A binder for the RNase III domain of Mesoplasma florum ribonuclease 3 faced a problem of mixed chemistry. The largely helical site presented aromatic and aliphatic side chains, whose burial is favorable, beside charged and polar groups, which give up their water only at a cost.

The target sequence was: MHEFFENFGIKINDSKIFSTALTHNSYANETKTKETYQRLEFLGDAVLQMYVSKFLYLNFTNAPEGKLTKTRSDIVRQETLSEIAKMIDLGKIIRLGQGEIKSKGYEKPSILSDVYEAVTAAIYLDQT

The starting design, a three-helix minibinder of 63 residues, was: MSVEERIVQRFKELLESDDEDEEARRALFYELLLYILVVLANNGGDEDDEIVERLRRRIRRRA

Predicted complex (target, then binder):
């Protein structure tokens, strides 16, 4: 966990929030843990939407709103987020239950996308 | 040229053309998303660029 985030220049202040961001329901059910990534995923979607929106707004002042909205939707979507999550090896550090591991949950686009958003929220909260 | 300036230039090309290589388009989206994660870590511009370039080389050689 710490080594993974150090590659991004992140020095973890609150390791608990990062552990929560990496915890799938299947793992929580097996360990009787209540903290899972779902609430962080909720926040992380908003953080990504805001940062992508800010980037597009500030740098493409002549682009109409419809173009900005379409471009943002193409970036912040399961297909895109799951692929970048694969590229950074995020699946290797996700906490999954045994059944989910057997079904290769660490490669599932829905899980990868959800965790990518949760990790985004964890970084945002821990670094601000 | 900074990482941000390179990404902006590539996005300008994308927004002005409808027929860009889909693989190149996706690579640009991945680079922007990577850049956002690094910026959220709040290390500062030059250090952020070094981190992004290191990660890009790792991803490219492992993909």
């Amino acid at each position: 966990m710490h080594e993974f985030f150090e590659n991004f220049g992140i020095k973890i202040n609150d390791s608990k929030i990062f552990s929560t961001a990496l915890t799938h329901n299947s793992y929580a059910n097996e360990t009787k843990t209540k903290e899972t990534y779902q609430r962080l995923e909720f926040l992380g979607d908003a953080v990504l939407q805001m940062y992508v929106s800010k980037f597009l707004y500030l740098n493409f002042t002549n682009a109409p709103e419809g173009k900005l909205t379409k471009t943002r939707s193409d970036i912040v979507r399961q297909e895109t987020l799951s692929e970048i999550a694969k590229m950074i090896d995020l699946g290797k550090i996700i906490r999954l239950g045994q059944g989910e591991i057997k079904s290769k949950g660490y490669e599932k686009p829905s899980i990868l996308s959800d965790v990518y958003e949760a990790v985004t929220a964890a970084i945002y909260l821990d670094q601000t | 040229m900074s990482v941000e300036e390179r990404i902006v230039q590539r996005f300008k090309e994308l927004l002005e053309s409808d027929d860009e290589d889909e693989e190149a388009r996706r690579a640009l989206f991945y680079e922007l998303l990577l850049y956002i994660l690094v910026v959220l870590a709040n290390n500062g511009g030059d250090e952020d660029d070094e981190i992004v370039e290191r990660l890009r080389r790792r991803i490219r050689r492992r993909a």

All structures and outcomes were computed, and binding was never measured. Each step made replacements in the baseline, the best binder so far, which was initially the starting design.

The first step combined F11I, Y30S and L33M. Binder Phe11 had touched target Phe55, Phe60 and Ile75; binder Tyr30, target Thr80, Glu83, Ile84 and Met87; and binder Leu33, target Ile75, Leu81 and Ile84. With these replacements, the binder was predicted to rank below the baseline. Methionine preserved the contacts at 33, but isoleucine lost target Ile75 and serine kept only Met87, suggesting that the smaller side chains covered too little surface.

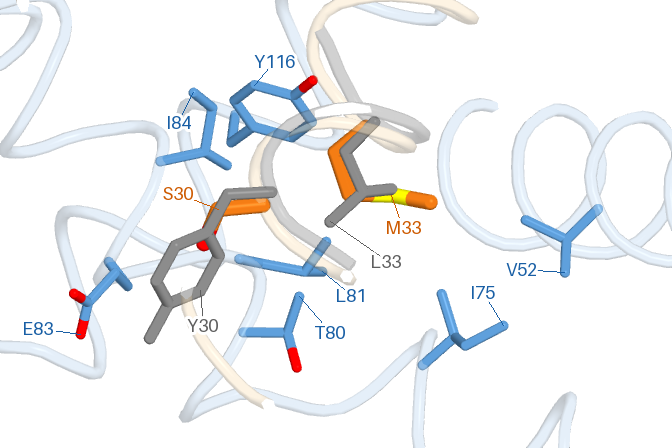
Binder L33M and Y30S are shown near target Ile75 and Ile84, with old side chains gray, new ones orange and target residues blue. Here and below, any dashes link polar atoms that lie close in one sampled model; some don't hold up in repeat predictions, and the text doesn't count them.

Next came Y30F, L34V and N43S. Binder Tyr30 had covered its four partners, Leu34 had grazed the target, and Asn43 had hydrogen-bonded to the backbone of target Gly9. Versus the baseline, this variant was predicted to bind worse. Phenylalanine kept all of tyrosine's partners and valine reached target Ile84, but serine made no lasting contact. The missing hydrogen bond may have contributed.

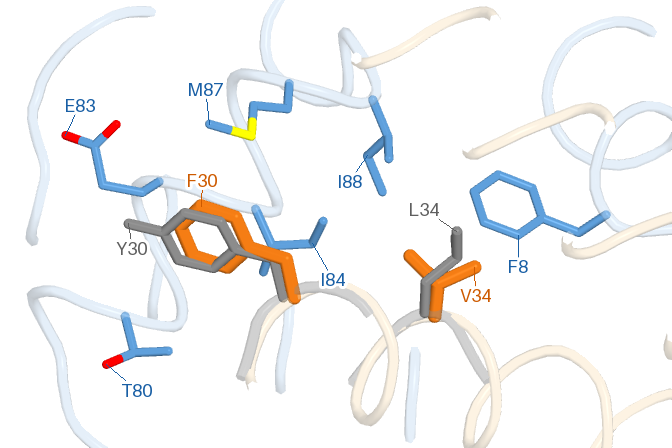
Binder Y30F and L34V are shown with target Glu83, Ile84 and Met87.

The third step made L37F, L40F and I51V. Binder Leu37 had rested on target Phe8, Tyr116 and Thr120; binder Leu40 on target Val47, Tyr51 and Tyr124; and binder Ile51 on target Phe8. According to the model, these replacements greatly diminished binding. Both rings reached target Ile123 and valine kept Phe8, but the hydrogen bond to Gly9 disappeared. The added bulk may have unseated the end of the binder's second helix.

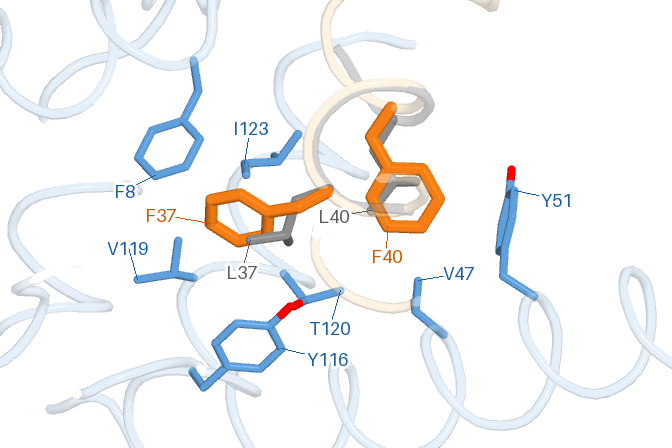
Binder L37F and L40F are shown with target Phe8, Tyr51 and Ile123.

R26N, L32V and L37H altered binder Arg26, which had formed a salt bridge with target Glu79, binder Leu32, which had touched target Phe55, and binder Leu37, beside target Phe8. With them, the design fell far below the baseline in predicted binding. It could not be placed reliably on the target, so contacts offered no explanation, although burying a polar histidine was a plausible cost.

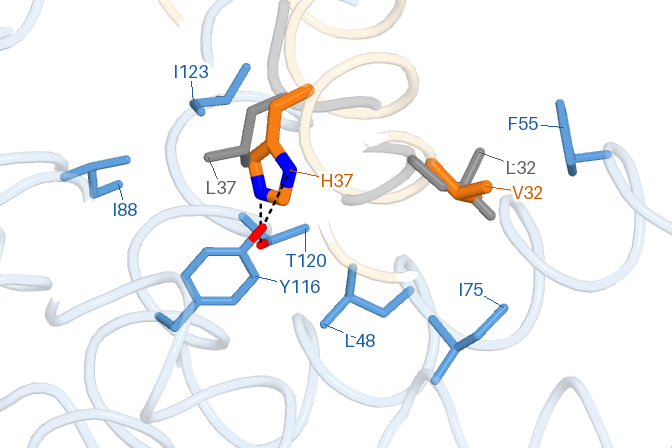
Binder L37H and L32V are shown with target Phe55, Tyr116 and Thr120.

The fifth step, F11Y, R26H and L33Q, changed the salt-bridging arginine and two binder residues that had touched target Ile75. Modelled binding was far worse than the baseline's, and no dependable arrangement emerged. Introducing a hydroxyl and an amide among nonpolar neighbors may have been unfavorable.

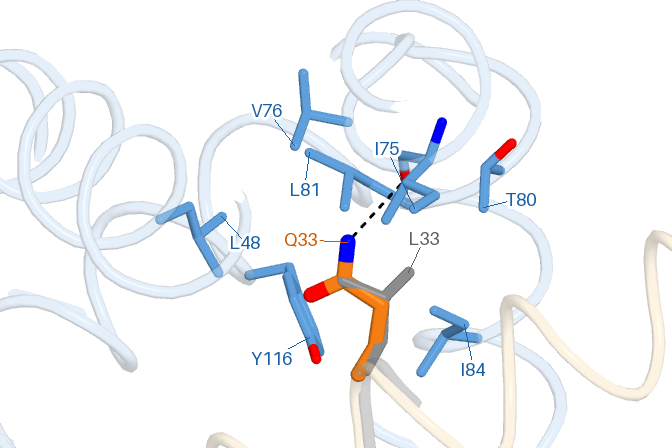
Binder L33Q is shown with target Ile75, Leu81 and Ile84.

V8L, L40N and L55Y followed. Binder Val8 had contacted target Phe55 and Asn59; binder Leu40, target Val47 and two tyrosines; and binder Leu55, target Asn7 and Phe8. The model indicated a large loss of binding. The new leucine exchanged target Phe55 for Phe60, while tyrosine kept the contacts at 55. Asparagine lost target Val47 but hydrogen-bonded to the Thr120 backbone, perhaps too little return for burying an amide.

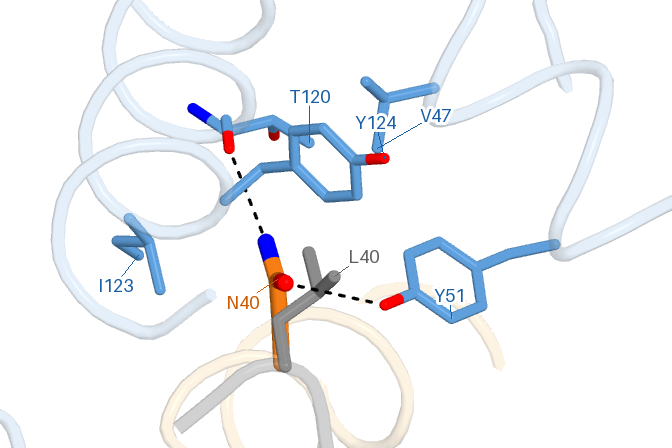
Binder L40N is shown with target Tyr51, Thr120 and Tyr124.

The seventh step made R26K, Y30V and L34Y, at the bridge to target Glu79, the ring over target Ile84 and a leucine scarcely in contact. With these, the binder was expected to rank below the baseline. Lysine only brushed target Glu79, and valine lost Thr80 and Met87. The new tyrosine reached target Phe8, Ile84 and Ile88, but may have crowded binder Leu37, which lost target Phe8 and Thr120.

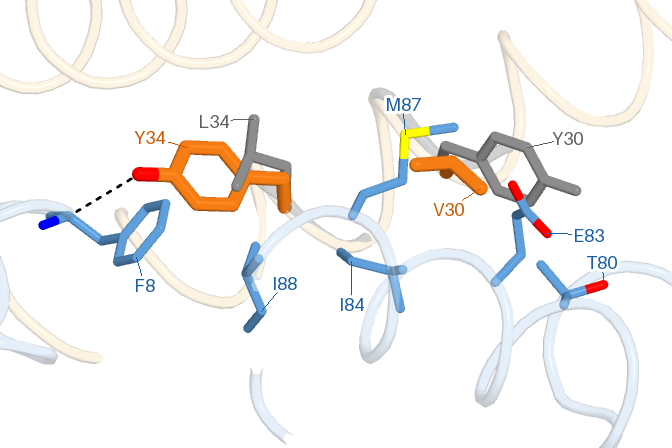
Binder Y30V and L34Y are shown with target Phe8, Ile84 and Ile88.

Then came V38W, R54H and I59Y. Binder Val38 had skimmed target Phe8, binder Arg54 had hydrogen-bonded to the target Asn7 backbone, and binder Ile59 had touched target Met87. Against the baseline, predicted binding was worse. None of the new rings held a steady contact, and binder Leu37 and Ile51 left target Phe8, suggesting that this side of the interface had loosened.

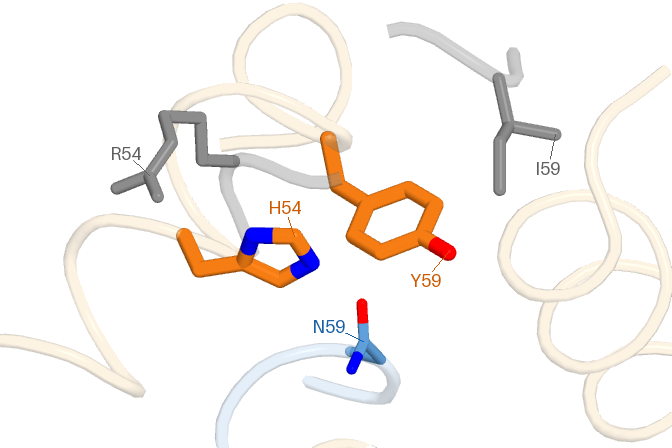
Binder I59Y and R54H are shown with target Asn59, the old binder overlaid on the new pose.

The ninth step paired L32I and I51F, whose original side chains had touched target Phe55 and Phe8, respectively. By the model's account, the pair sharply diminished binding. Isoleucine kept its partner, but phenylalanine found none, and the hydrogen bond to target Gly9 was lost. The ring possibly did not fit, although branching near the backbone at 32 could also have strained the helix.

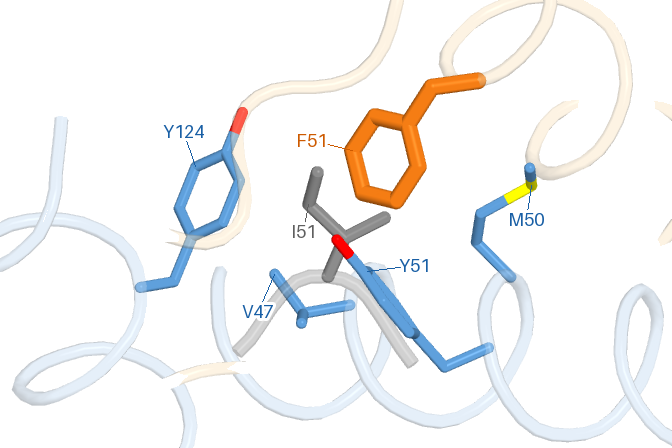
Binder I51F is shown with target Val47, Met50, Tyr51 and Tyr124, the old binder overlaid on the new pose.

L33T and I51V shortened side chains that had reached target Ile75, Leu81 and Ile84, and target Phe8, respectively. With both, the binder ranked far below the baseline in the prediction. Valine retained target Phe8 and added Gly9. Threonine touched target Ile84 and Tyr116 but lost Ile75 and Leu81, probably leaving a nonpolar hollow underfilled.

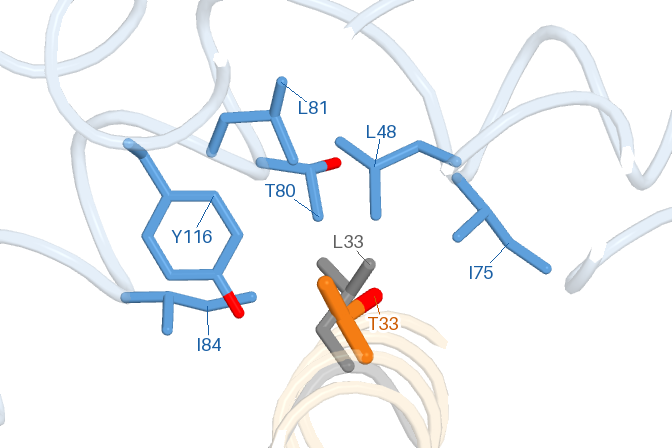
Binder L33T is shown with target Ile75, Leu81, Ile84 and Tyr116.

The eleventh step made F29Y, L32D and L40N. Binder Phe29 had lain against target Asp74 and Ile75, and the two leucines against target Phe55 and the Tyr51 patch. Versus the baseline, computed binding was far worse. The placement was too uncertain to yield contacts, but a carboxylate and an amide were probably costly to bury against these aromatic rings.

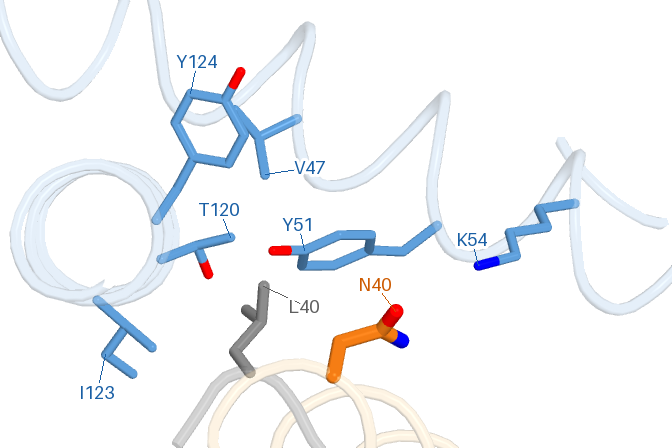
Binder L40N is shown with target Val47, Tyr51 and Tyr124.

F11Y, D18W and L40F changed the binder's ring on target Phe55, Phe60 and Ile75, a loop aspartate with no regular partner, and the leucine beside target Tyr124. The model pointed to greatly diminished binding. Tryptophan reached target Lys67 and Thr71, but tyrosine lost Phe55 and Ile75, and phenylalanine lost Tyr124. Binder Arg25 also gave up its salt bridge to target Asp74, so the larger residues may have shifted the fit.

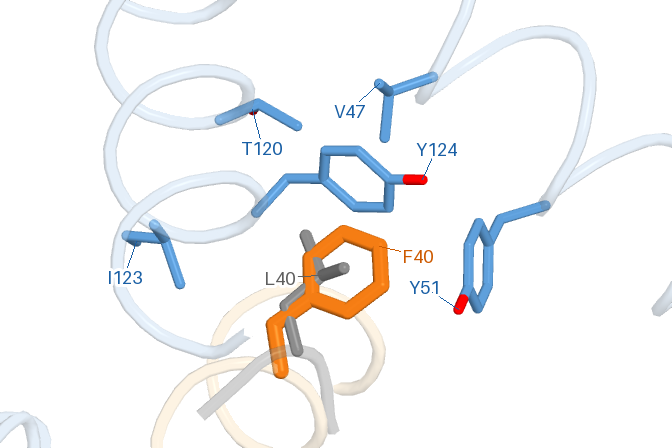
Binder L40F is shown with target Tyr51, Ile123 and Tyr124.

The thirteenth step made K12Q, E20V and L55Q. Binder Lys12 had touched target Phe60, binder Glu20 had lacked a steady partner, and binder Leu55 had touched target Asn7 and Phe8. With these replacements, the binder was predicted to rank above the baseline, and all three were carried forward. Binder Gln12 kept its contact and Val20 made none, while Gln55 stayed on target Phe8 and hydrogen-bonded to the Asn7 backbone. That bond may have helped offset some lost packing at binder Leu37 and Leu40, as may a new contact between binder Val8 and target Phe60. No single replacement could be credited.

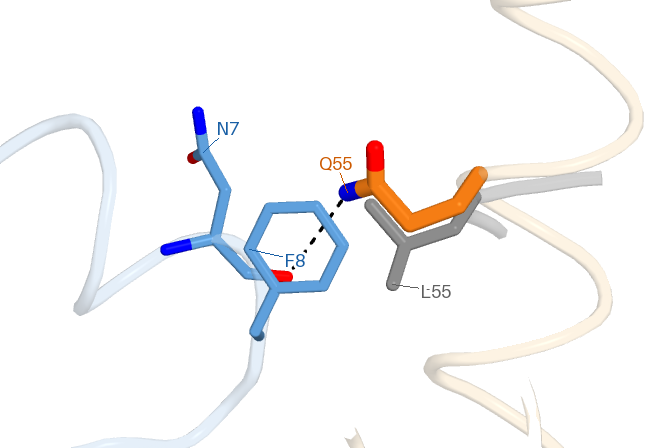
Binder L55Q is shown with target Asn7 and Phe8.

On the new baseline came I7L and V8I. Both old residues had touched target Phe55, and the valine also Asn59 and Phe60. Versus that baseline, the pair was predicted to bind better, and it was retained. The partners stayed the same, while binder Leu40 regained target Val47. A snugger fit against the aromatic rings was plausible, though the contacts did not establish it.

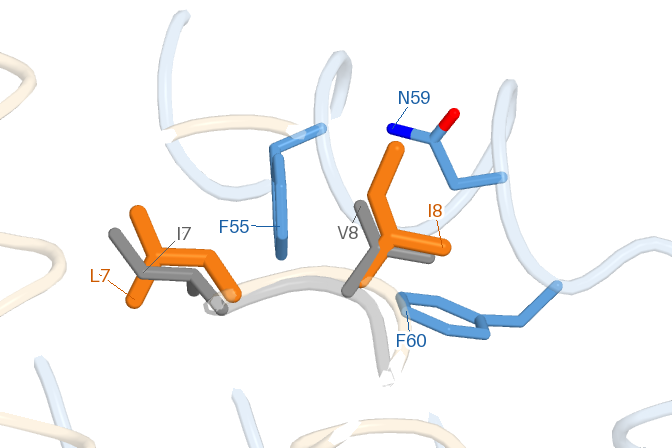
Binder V8I and I7L are shown with target Phe55, Asn59 and Phe60.

The fifteenth step made F29R and I59V, where phenylalanine had covered target Asp74 and Ile75, and isoleucine target Met87. According to the model, binding was greatly diminished relative to the updated baseline. Both new residues kept those partners, but binder Arg25 lost its salt bridge to target Asp74. A second arginine one helical turn away may have repelled it.

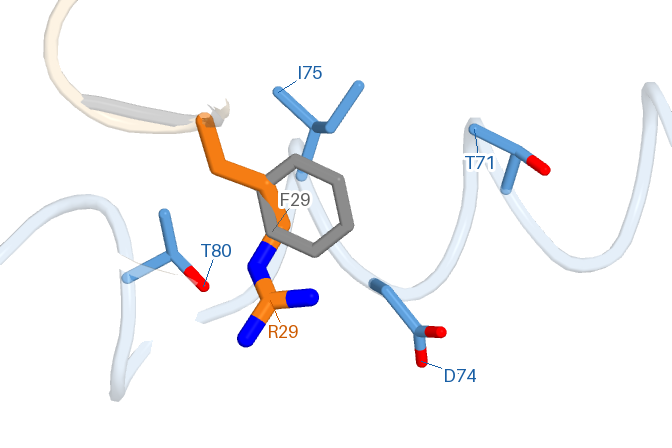
Binder F29R is shown with target Asp74 and Ile75.

L15F and L32S replaced one leucine on target Phe60 and Lys67 and another on target Phe55. With them, the binder's predicted rank was below the baseline's. Phenylalanine added target Ala63, Leu68 and Thr71, but serine held no contact, and binder Leu7 also left target Phe55. Uncovering that ring may have outweighed the added packing.

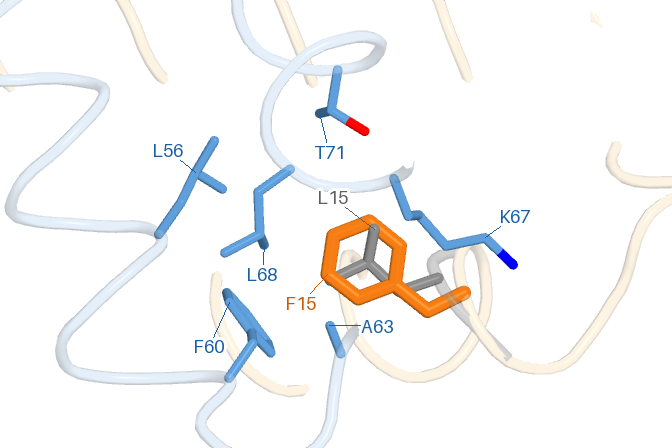
Binder L15F is shown with target Phe60, Lys67 and Leu68.

The seventeenth step combined F29R, Y30K and I59V, at residues that had together covered target Asp74, Ile75, Thr80, Glu83, Ile84 and Met87. Against the baseline, expected binding was far worse. Binder Arg29 formed a salt bridge with target Asp74, but binder Arg25 lost its own. Lysine kept only target Glu83 and Ile84, and valine lost Met87. Packing had apparently been surrendered for a mere exchange of bridges at that aspartate.

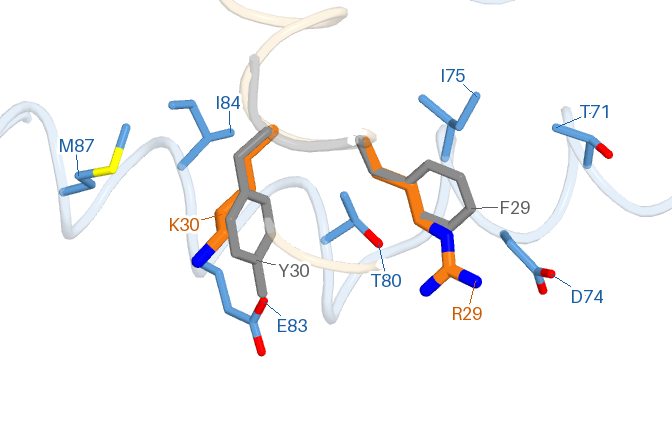
Binder Y30K and F29R are shown with target Asp74, Glu83 and Met87.

F29R and Y30K were then made with binder Ile59 intact, again replacing the rings on target Ile75 and Ile84. The model again indicated greatly diminished binding, so I59V was not required for the loss. Binder Arg29 took over target Asp74, and lysine kept only target Glu83 and Ile84. Charged chains seemed poor substitutes for these rings, although neither replacement was tested alone.

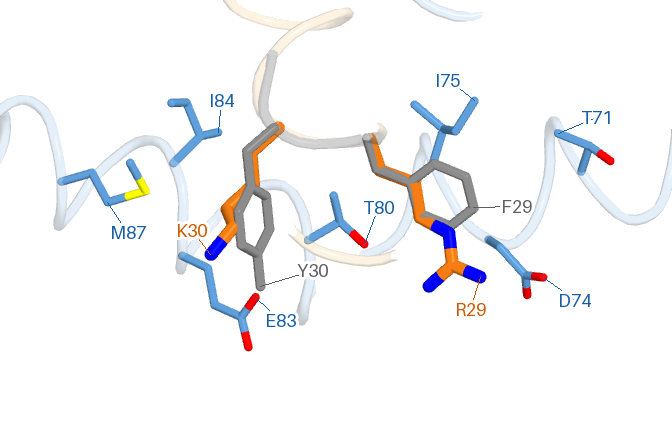
Binder Y30K and F29R are shown with target Asp74, Ile75 and Ile84.

The best predicted design was therefore that of the fourteenth step, carrying I7L, V8I, K12Q, E20V and L55Q.

Its sequence was: MSVEERLIQRFQELLESDDVDEEARRALFYELLLYILVVLANNGGDEDDEIVERQRRRIRRRA

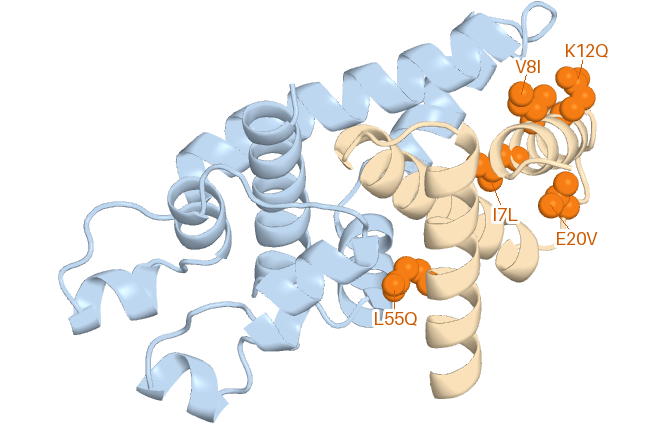
The whole final complex is shown with the target pale blue, the binder pale orange and side chains that differ from the start as orange spheres.

The predictions favored a nonpolar face on the binder's second helix: aromatic rings at 29 and 30, over target Ile75 and Ile84, and leucines at binder positions 32, 33, 37 and 40. On the binder's first helix they favored Leu7, Ile8, Phe11 and Leu15, gathered around target Phe55 and Phe60. Polar side chains suited the margins, where binder Arg25 paired with target Asp74, and binder Asn43 and Gln55 bonded to the target backbone. Because replacements always came in groups, these preferences remained inferences. The predictions argued against polar or charged residues on the nonpolar face, smaller side chains at 30 and 33, and aromatic bulk at 37, 40 and 51, even where such changes brought new contacts.